Designing a minibinder against an Alistipes DUF4377 domain-containing protein

Target sequence: MGIRVLIMLFACGATLSGCDNDRERTIFLTIASVRPADRQELYYSSGETSWKPLYICKRGSEEWEIWSAWNPIHGFDERYEEGYEYRIEVAHRTIAYDNNVADANPDTYRLVRIVSKIKKTSEGIPAHFLPEE

Starting binder: SSRKERYRLVFDGRVYEADTVEDLAKIIADILVNELGYSESSLPYTINRMLFEIREAQRILRNPVYKSFVLKGRKGKLKRISILALQ

The predicted pose of the binder on its target:
């Protein structure tokens, strides 16, 4: 019988910006020219529900993923036009280490600027994100 | 022409049914508050994550989809919510 051994190795020397109370970093996202077949997601807050748009996005050369509406990119929804692929600069702020006791979402995302907006059909989107047929 | 997103939720041996994802969210909220001791301020994170995971599974597996969630309840006891999403 095999013994499962869990080994965790952390690379020493990988450092993030070390500001304590207020961690804000810039990320760049590519937003696909098409949205998922289920174009919006239910969002629950304060005893109420609403429908928020979904996007297909990727970071750098990573694979396409659905960007969840529970992490909205403030300022982007009114700028999005289907048929265009975007590269956007986003400020990602992590407000607090509130990870074990309170279930508040510590992350906020804010559109800083649209780096590019190009009319094109995004390539390589997984077929199961898109309408059948 | 009809909305066919039906859900069946099992918690603590009880079965709940919802005809919409909105009703499902409200059932989950009620269980979290009344059965598991969550505060209203903590609900959005938990509920929205659960709904997202169900939707992700629906995109991959097609309907029907079954998802199980292990949640902390009162005094740190682990409780399970199981959801079957029909279409």

Every structure here is predicted, and every verdict on binding is computed from those models rather than measured.

Step 1. The starting binder, our first template, receives Val21Ala and Leu51Phe. Val21, on its first helix, rests against target Leu42 and Trp51, while Leu51, on its second, only grazes Leu42. The pair is predicted to match the template, which stays. Ala21 keeps just Trp51, while Phe51 packs against Leu42, so a loss and a gain may cancel.

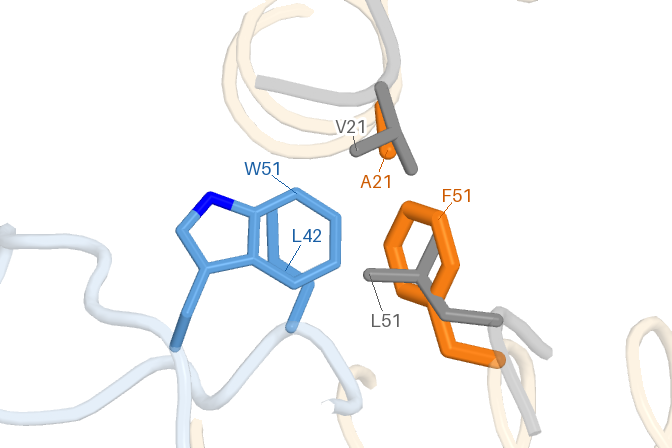
Val21Ala and Leu51Phe beside target Leu42 and Trp51, with old side chains gray, new ones orange and target residues blue. The close-ups each come from a single predicted structure, whose polar contacts are dashed; only those that persist from model to model count as bonds in the text.

Step 2. Next come Tyr7Phe and Asn48Ser. Tyr7, on the first strand, makes no lasting target contact. Asn48, on the second helix, touches target Tyr43, Tyr44 and Trp70 and hydrogen-bonds to the Tyr44 backbone. This binder is expected to bind less avidly than the template. It has no reliable pose to inspect, and neither mutation can be singled out.

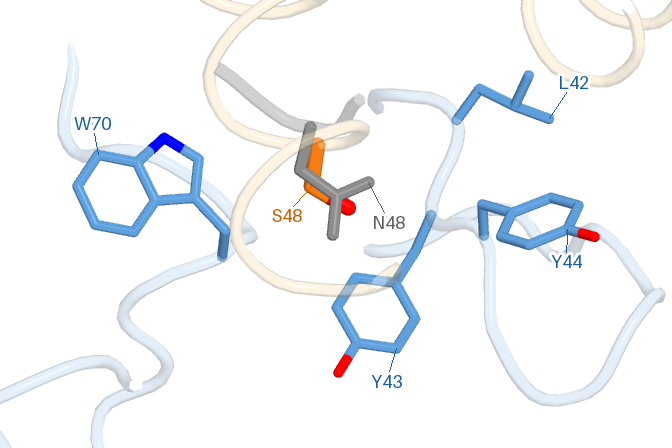
Asn48Ser with target Leu42, Tyr43, Tyr44 and Trp70.

Step 3. Val21Ala and Asn48Ser shorten the side chains facing target Leu42 and Trp51, and Tyr43, Tyr44 and Trp70, respectively. Computed engagement falls relative to the template. The placement is uncertain; trimming both sites may leave too little contact in this background.

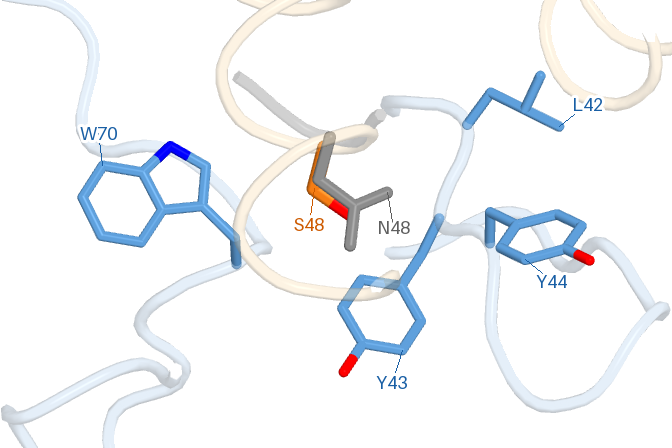
Asn48Ser near target Tyr43, Tyr44 and Trp70.

Step 4. Leu36Phe alters a first-helix residue with no steady target contact, and Leu51Phe one that brushes target Leu42. In the prediction, this set underperforms the template. No convincing pose emerges, so the contacts offer no explanation.

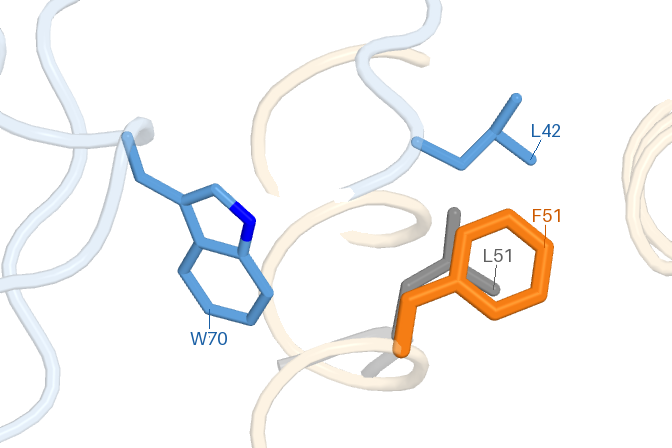
Leu51Phe with target Leu42 and Trp70.

Step 5. Asn48Ser, at the site contacting target Tyr43, Tyr44 and Trp70, is paired with Tyr66Asn, on the third strand and without a steady contact. This binder is predicted to bind more avidly, and it becomes the template. Ser48 keeps only Trp70, and Asn66 stays off the target. However, binder Glu22, Pro44 and Leu51 gain packing against target Thr49, Tyr43 and Leu42, respectively. The helices may seat better, but since Ser48 also appeared in two losing variants, its value seems to depend on its company.

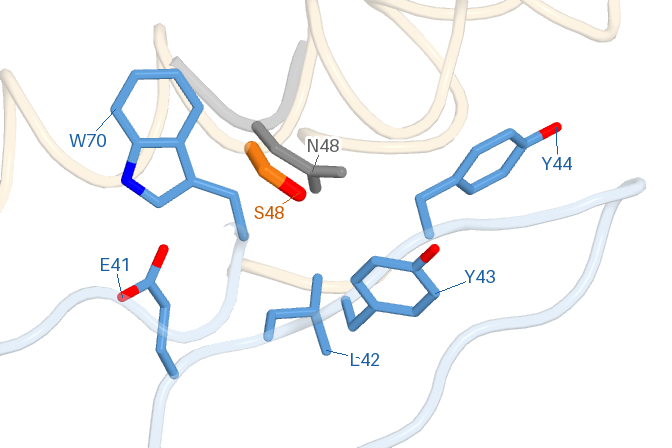
Asn48Ser among target Glu41, Leu42, Tyr43, Tyr44 and Trp70.

Step 6. The mutations are Glu22Gln, Ala25Arg and Glu40Gln. Glu22 lies against target Leu42, Thr49 and Trp51, hydrogen-bonding to the last; Ala25 sits against Tyr44; Glu40 skims Tyr44 and Ser46. Modelled engagement drops sharply. No pose is trustworthy, but arginine may be too large for the alanine's space, and glutamine may accept the tryptophan's hydrogen bond less well than glutamate.

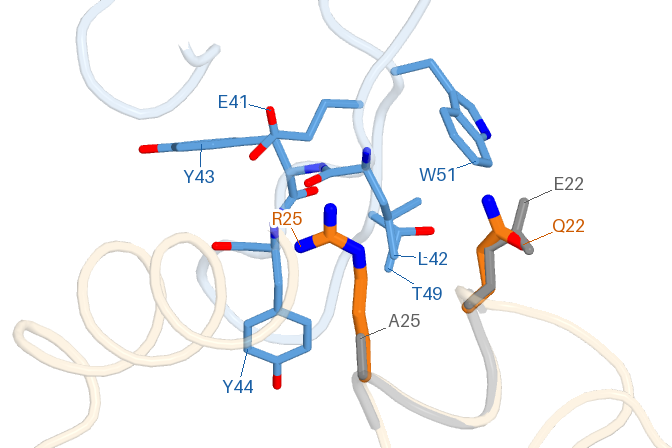
Glu22Gln and Ala25Arg, laid onto the earlier pose, with target Leu42, Tyr44, Thr49 and Trp51.

Step 7. Arg55Met and Arg59Tyr replace two second-helix arginines that form salt bridges with target Asp38; Arg59 also leans on Ile66. The set is predicted to fall far short of the template. The model finds no settled pose. Neither replacement is charged, so leaving Asp38 without its partners is a plausible cause.

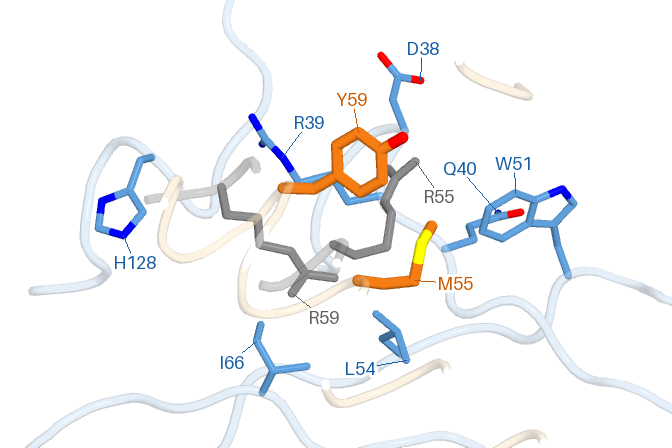
Arg55Met and Arg59Tyr near target Asp38 and Ile66.

Step 8. Here we have Tyr45His, Thr46Phe and Arg62Lys. Tyr45 spans target Trp70, Asp103, Ala104 and Asn105, while Thr46 hardly reaches Asp103. Arg62, in a loop, hydrogen-bonds to the backbone of target His128 and Leu130 and pairs with Glu132. The variant is expected to bind less avidly than the template, and its placement is unresolved. Histidine offers less surface than tyrosine, and lysine cannot reproduce arginine's spread of hydrogen bonds; either could matter, as could the added bulk at 46.

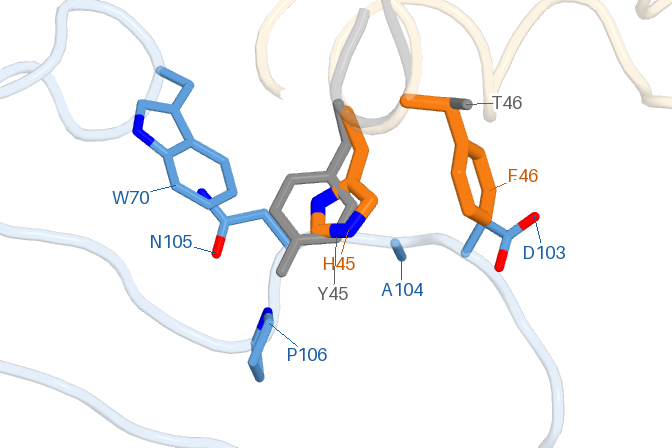
Tyr45His and Thr46Phe, laid onto the earlier pose, with target Trp70 and Asp103 through Pro106.

Step 9. Leu43Met, Arg49Ile and Ile60Gln all fall on the second helix, where Leu43 packs against target Tyr44, Arg49 against Trp70, and Ile60 lightly touches His128. Predicted engagement is reduced. The binder shifts: Ile49 keeps Trp70 and Gln60 meets His128, but Met43 nearly loses Tyr44. Fresh contacts with target Asp103 and Pro106 apparently do not compensate, perhaps because the grip on Tyr44 matters more.

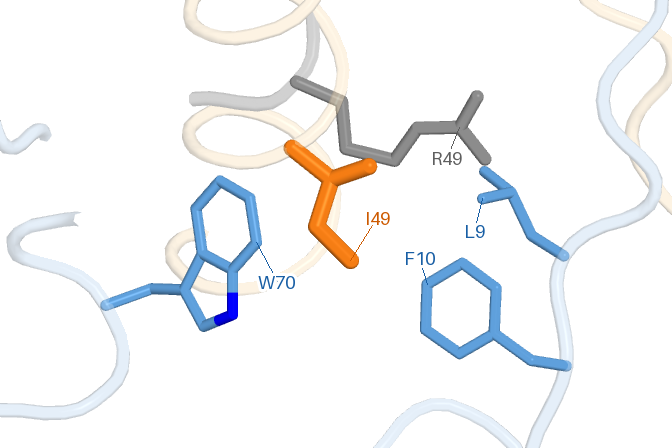
Arg49Ile with target Leu9, Phe10 and Trp70.

Step 10. Val21Ala trims the contact with target Leu42 and Trp51, and Ser48Asn restores the original residue where serine touches Trp70. The pair is computed to underperform the template. Asn48 recovers Tyr43, Tyr44 and the backbone hydrogen bond, but Ala21 barely reaches Leu42, and binder Glu22 and Pro44 lose target Thr49 and Tyr43. A local hydrogen bond may be worth less than the fit of the surrounding helices.

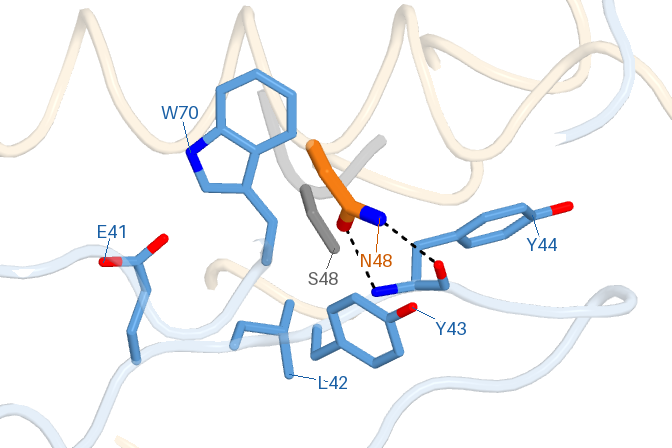
Ser48Asn among target Glu41, Leu42, Tyr43, Tyr44 and Trp70.

Step 11. Tyr38Ile changes a loop residue grazing target Asp103, and Glu56Thr a helical residue grazing Ile66. This binder is predicted to bind far less avidly than the template. It has no dependable pose, and such light contacts hardly explain the drop. Both replacements are beta-branched and might strain the binder's own backbone.

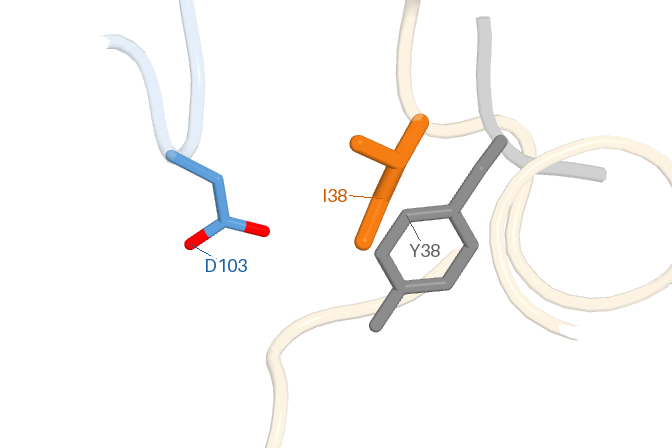
Tyr38Ile beside target Asp103.

Step 12. Glu40Leu and Arg49Tyr replace charged residues on the second helix: Glu40 brushes target Tyr44 and Ser46, and Arg49 lies against Trp70. Computed engagement is greatly reduced, with no clear placement. A rigid tyrosine may fit beside Trp70 less easily than flexible arginine, though the loss of Glu40, shared with step 6, could equally be responsible.

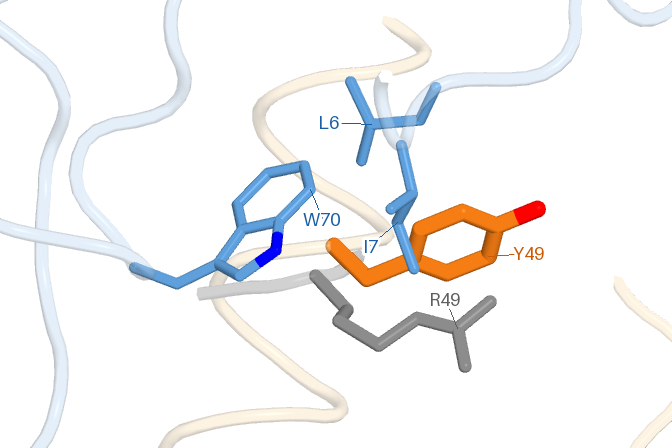
Arg49Tyr with target Leu6, Ile7 and Trp70.

Step 13. The set is Val10Arg, Thr46Val and Ile60Asp. Val10, on the first strand, has no steady contact, while Thr46 and Ile60 just reach target Asp103 and His128. The prediction puts it below the template. Arg10 stays off the target and Val46 remains marginal. In a shifted pose, Asp60 hydrogen-bonds to His128 and binder Tyr38 meets Asp103, but binder Arg62 loses its packing on Glu132. The new polar contact may not repay that rearrangement.

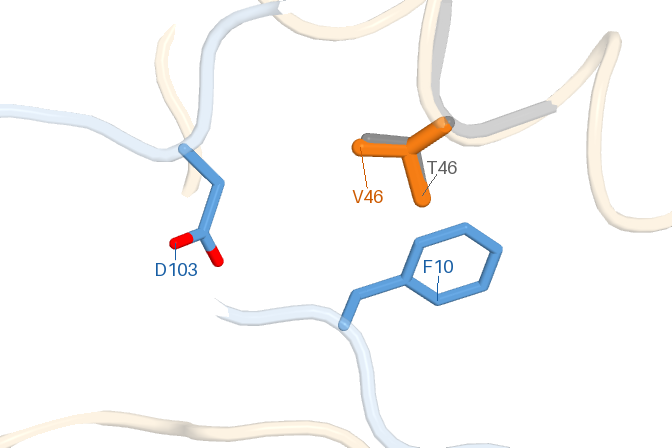
Thr46Val, with the old binder laid onto the new pose, near target Phe10 and Asp103.

Step 14. Val21Phe and Glu22Leu alter neighbors that both contact target Leu42 and Trp51, with Glu22 also touching Thr49 and hydrogen-bonding to Trp51. The binder is expected to bind much less avidly than the template. No pose is convincing. Leucine cannot make that hydrogen bond, and phenylalanine probably crowds the site.

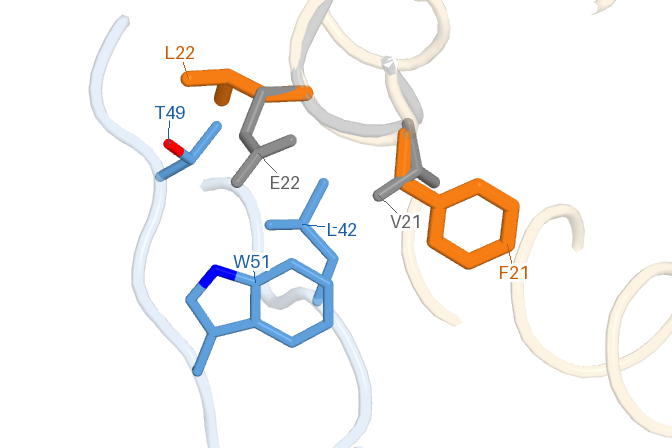
Val21Phe and Glu22Leu, laid onto the earlier pose, with target Leu42, Thr49 and Trp51.

Step 15. Tyr7Phe, Val21Ala and Leu51Phe come together. Tyr7 has no steady contact, Val21 rests on target Leu42 and Trp51, and Leu51 on Leu42. Predicted engagement improves greatly, and this becomes the template. The pose shifts, with Ala21 keeping both partners and Phe51 covering Glu41 as well as Leu42; Phe7 stays off the target. Binder Arg3 reaches Trp51, Phe52 trades Glu41 for Trp70, and Arg55 moves onto Glu41. A small residue at 21 may complement the ring at 51, but that pair only tied in step 1, so Phe7 or the Ser48 and Asn66 background probably contributes.

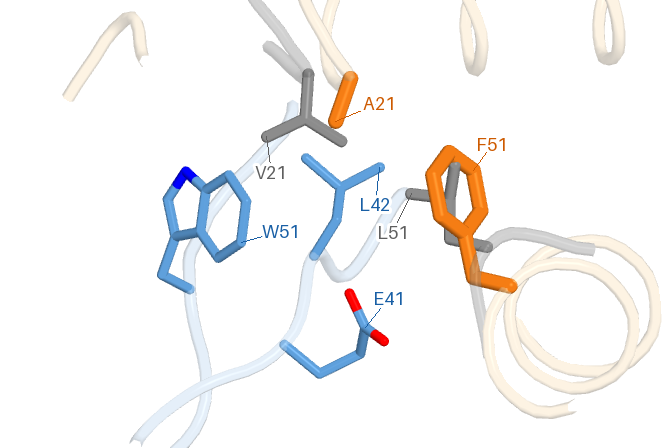
Val21Ala and Leu51Phe with target Glu41, Leu42 and Trp51.

Step 16. Ala21Asp changes the residue against target Leu42 and Trp51, and Arg55Met the arginine now salt-bridged to Glu41. The pair is predicted to underperform the template badly, and no firm pose results. Putting a charge against a hydrophobic patch and removing a salt bridge are both likely to be costly.

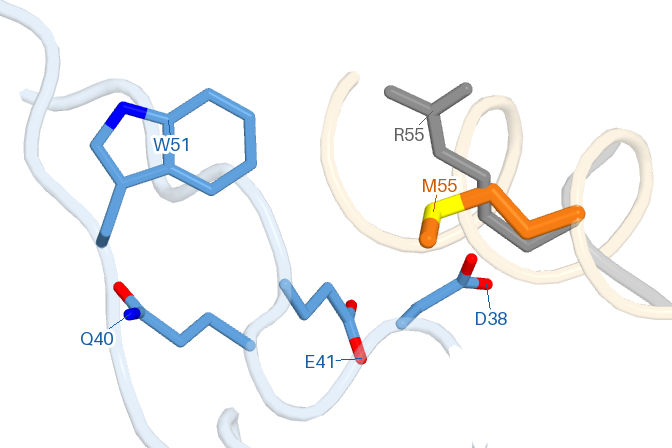
Arg55Met near target Asp38, Gln40, Glu41 and Trp51.

Step 17. The mutations are Ala21Tyr, Arg55Ile and Phe69Leu. Ala21 contacts target Leu42 and Trp51, Arg55 pairs with Glu41, and Phe69, on the third strand, grazes Val5. The modelled binder binds far less avidly than the template and cannot be placed reliably. This repeats two suspects, a bulky ring at 21 and lost charge at 55, without separating them.

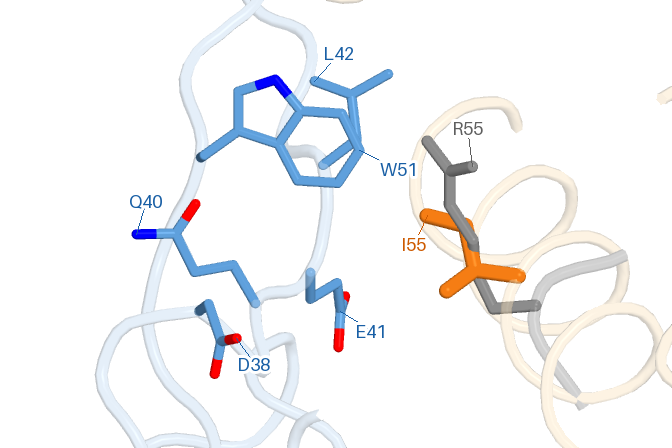
Arg55Ile near target Asp38, Glu41, Leu42 and Trp51.

Step 18. Leu36Phe and Glu56Lys change one residue on each helix, neither in steady contact with the target. Computed engagement improves, and both are carried into the template. The new side chains also stay off the target, but binder Tyr38 now packs against and hydrogen-bonds to Asp103. Phe36 might position that loop, or Lys56 might suit the acidic surface nearby; either effect would be indirect.

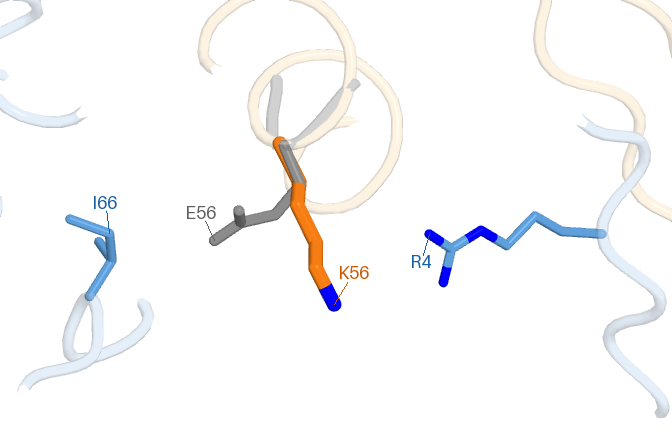
Glu56Lys with target Arg4 and Ile66.

Step 19. Phe51His replaces the ring lying on target Glu41 and Leu42, and Leu61Phe changes a loop residue without steady contact. The set is predicted to fall well below the template, by a large margin. His51 keeps both partners, adds Trp51 and hydrogen-bonds to Glu41, while Phe61 stays off the target. But the binder shifts, and despite some new contacts, its Ala21 and Glu22 lose Leu42 and its Ala25 swaps Tyr44 for Leu42. A polar ring may unsettle this hydrophobic cluster, though Phe61 could share the blame.

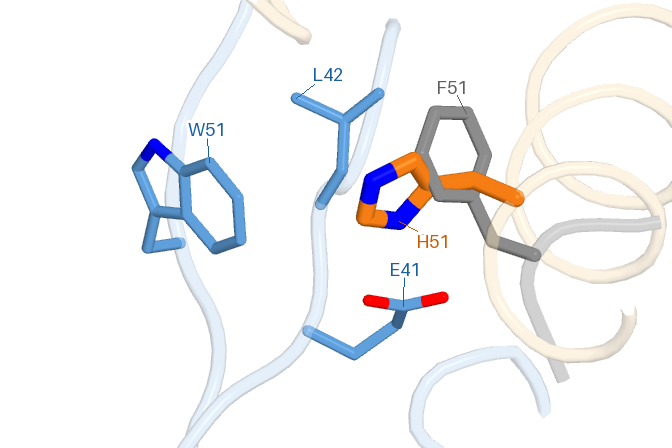
Phe51His with target Glu41, Leu42 and Trp51.

The best design is the template from step 18, carrying Tyr7Phe, Val21Ala, Leu36Phe, Asn48Ser, Leu51Phe, Glu56Lys and Tyr66Asn. It is predicted to bind far better than the starting binder, with a confidently modelled interface.

Final binder: SSRKERFRLVFDGRVYEADTAEDLAKIIADILVNEFGYSESSLPYTISRMFFEIRKAQRILRNPVNKSFVLKGRKGKLKRISILALQ

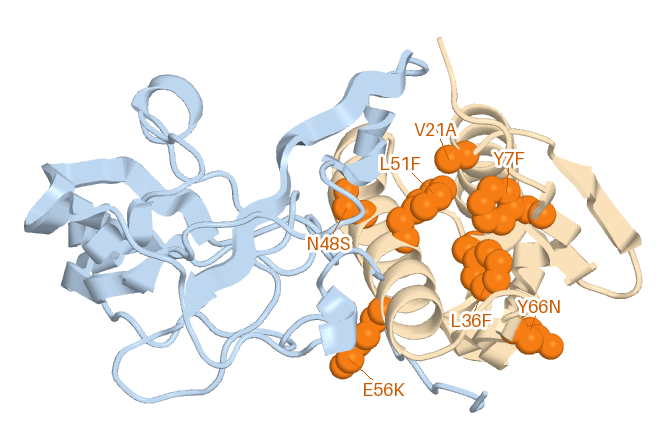
The final complex, with the target pale blue, the binder pale orange and side chains that differ from the start as orange spheres.

The predictions favor two helices fitted closely over the target's exposed hydrophobic side chains, although no mutation was tested alone. Target Leu42 and Trp51 suit a small nonpolar residue at binder position 21, phenylalanine at 51, and Glu22 to accept a hydrogen bond from the tryptophan. Target Tyr44 is enclosed by the binder's compact aliphatic residues, Ala25, Ala29, Leu43, Pro44 and Ile47. Target Trp70 is met by binder Tyr45, Arg49, Phe52 and a small Ser48, whose benefit depends on the background.

Around this core, the models favor complementary polar groups: arginines at binder positions 55 and 59 for target Glu41 and Asp38, and Tyr38 for target Asp103. They disfavor combinations that put bulk or charge at 21 or 25, replace Glu22 or Glu40, neutralize Arg55, or make 51 polar. They also argue against gaining a single hydrogen bond at the expense of the packing around it.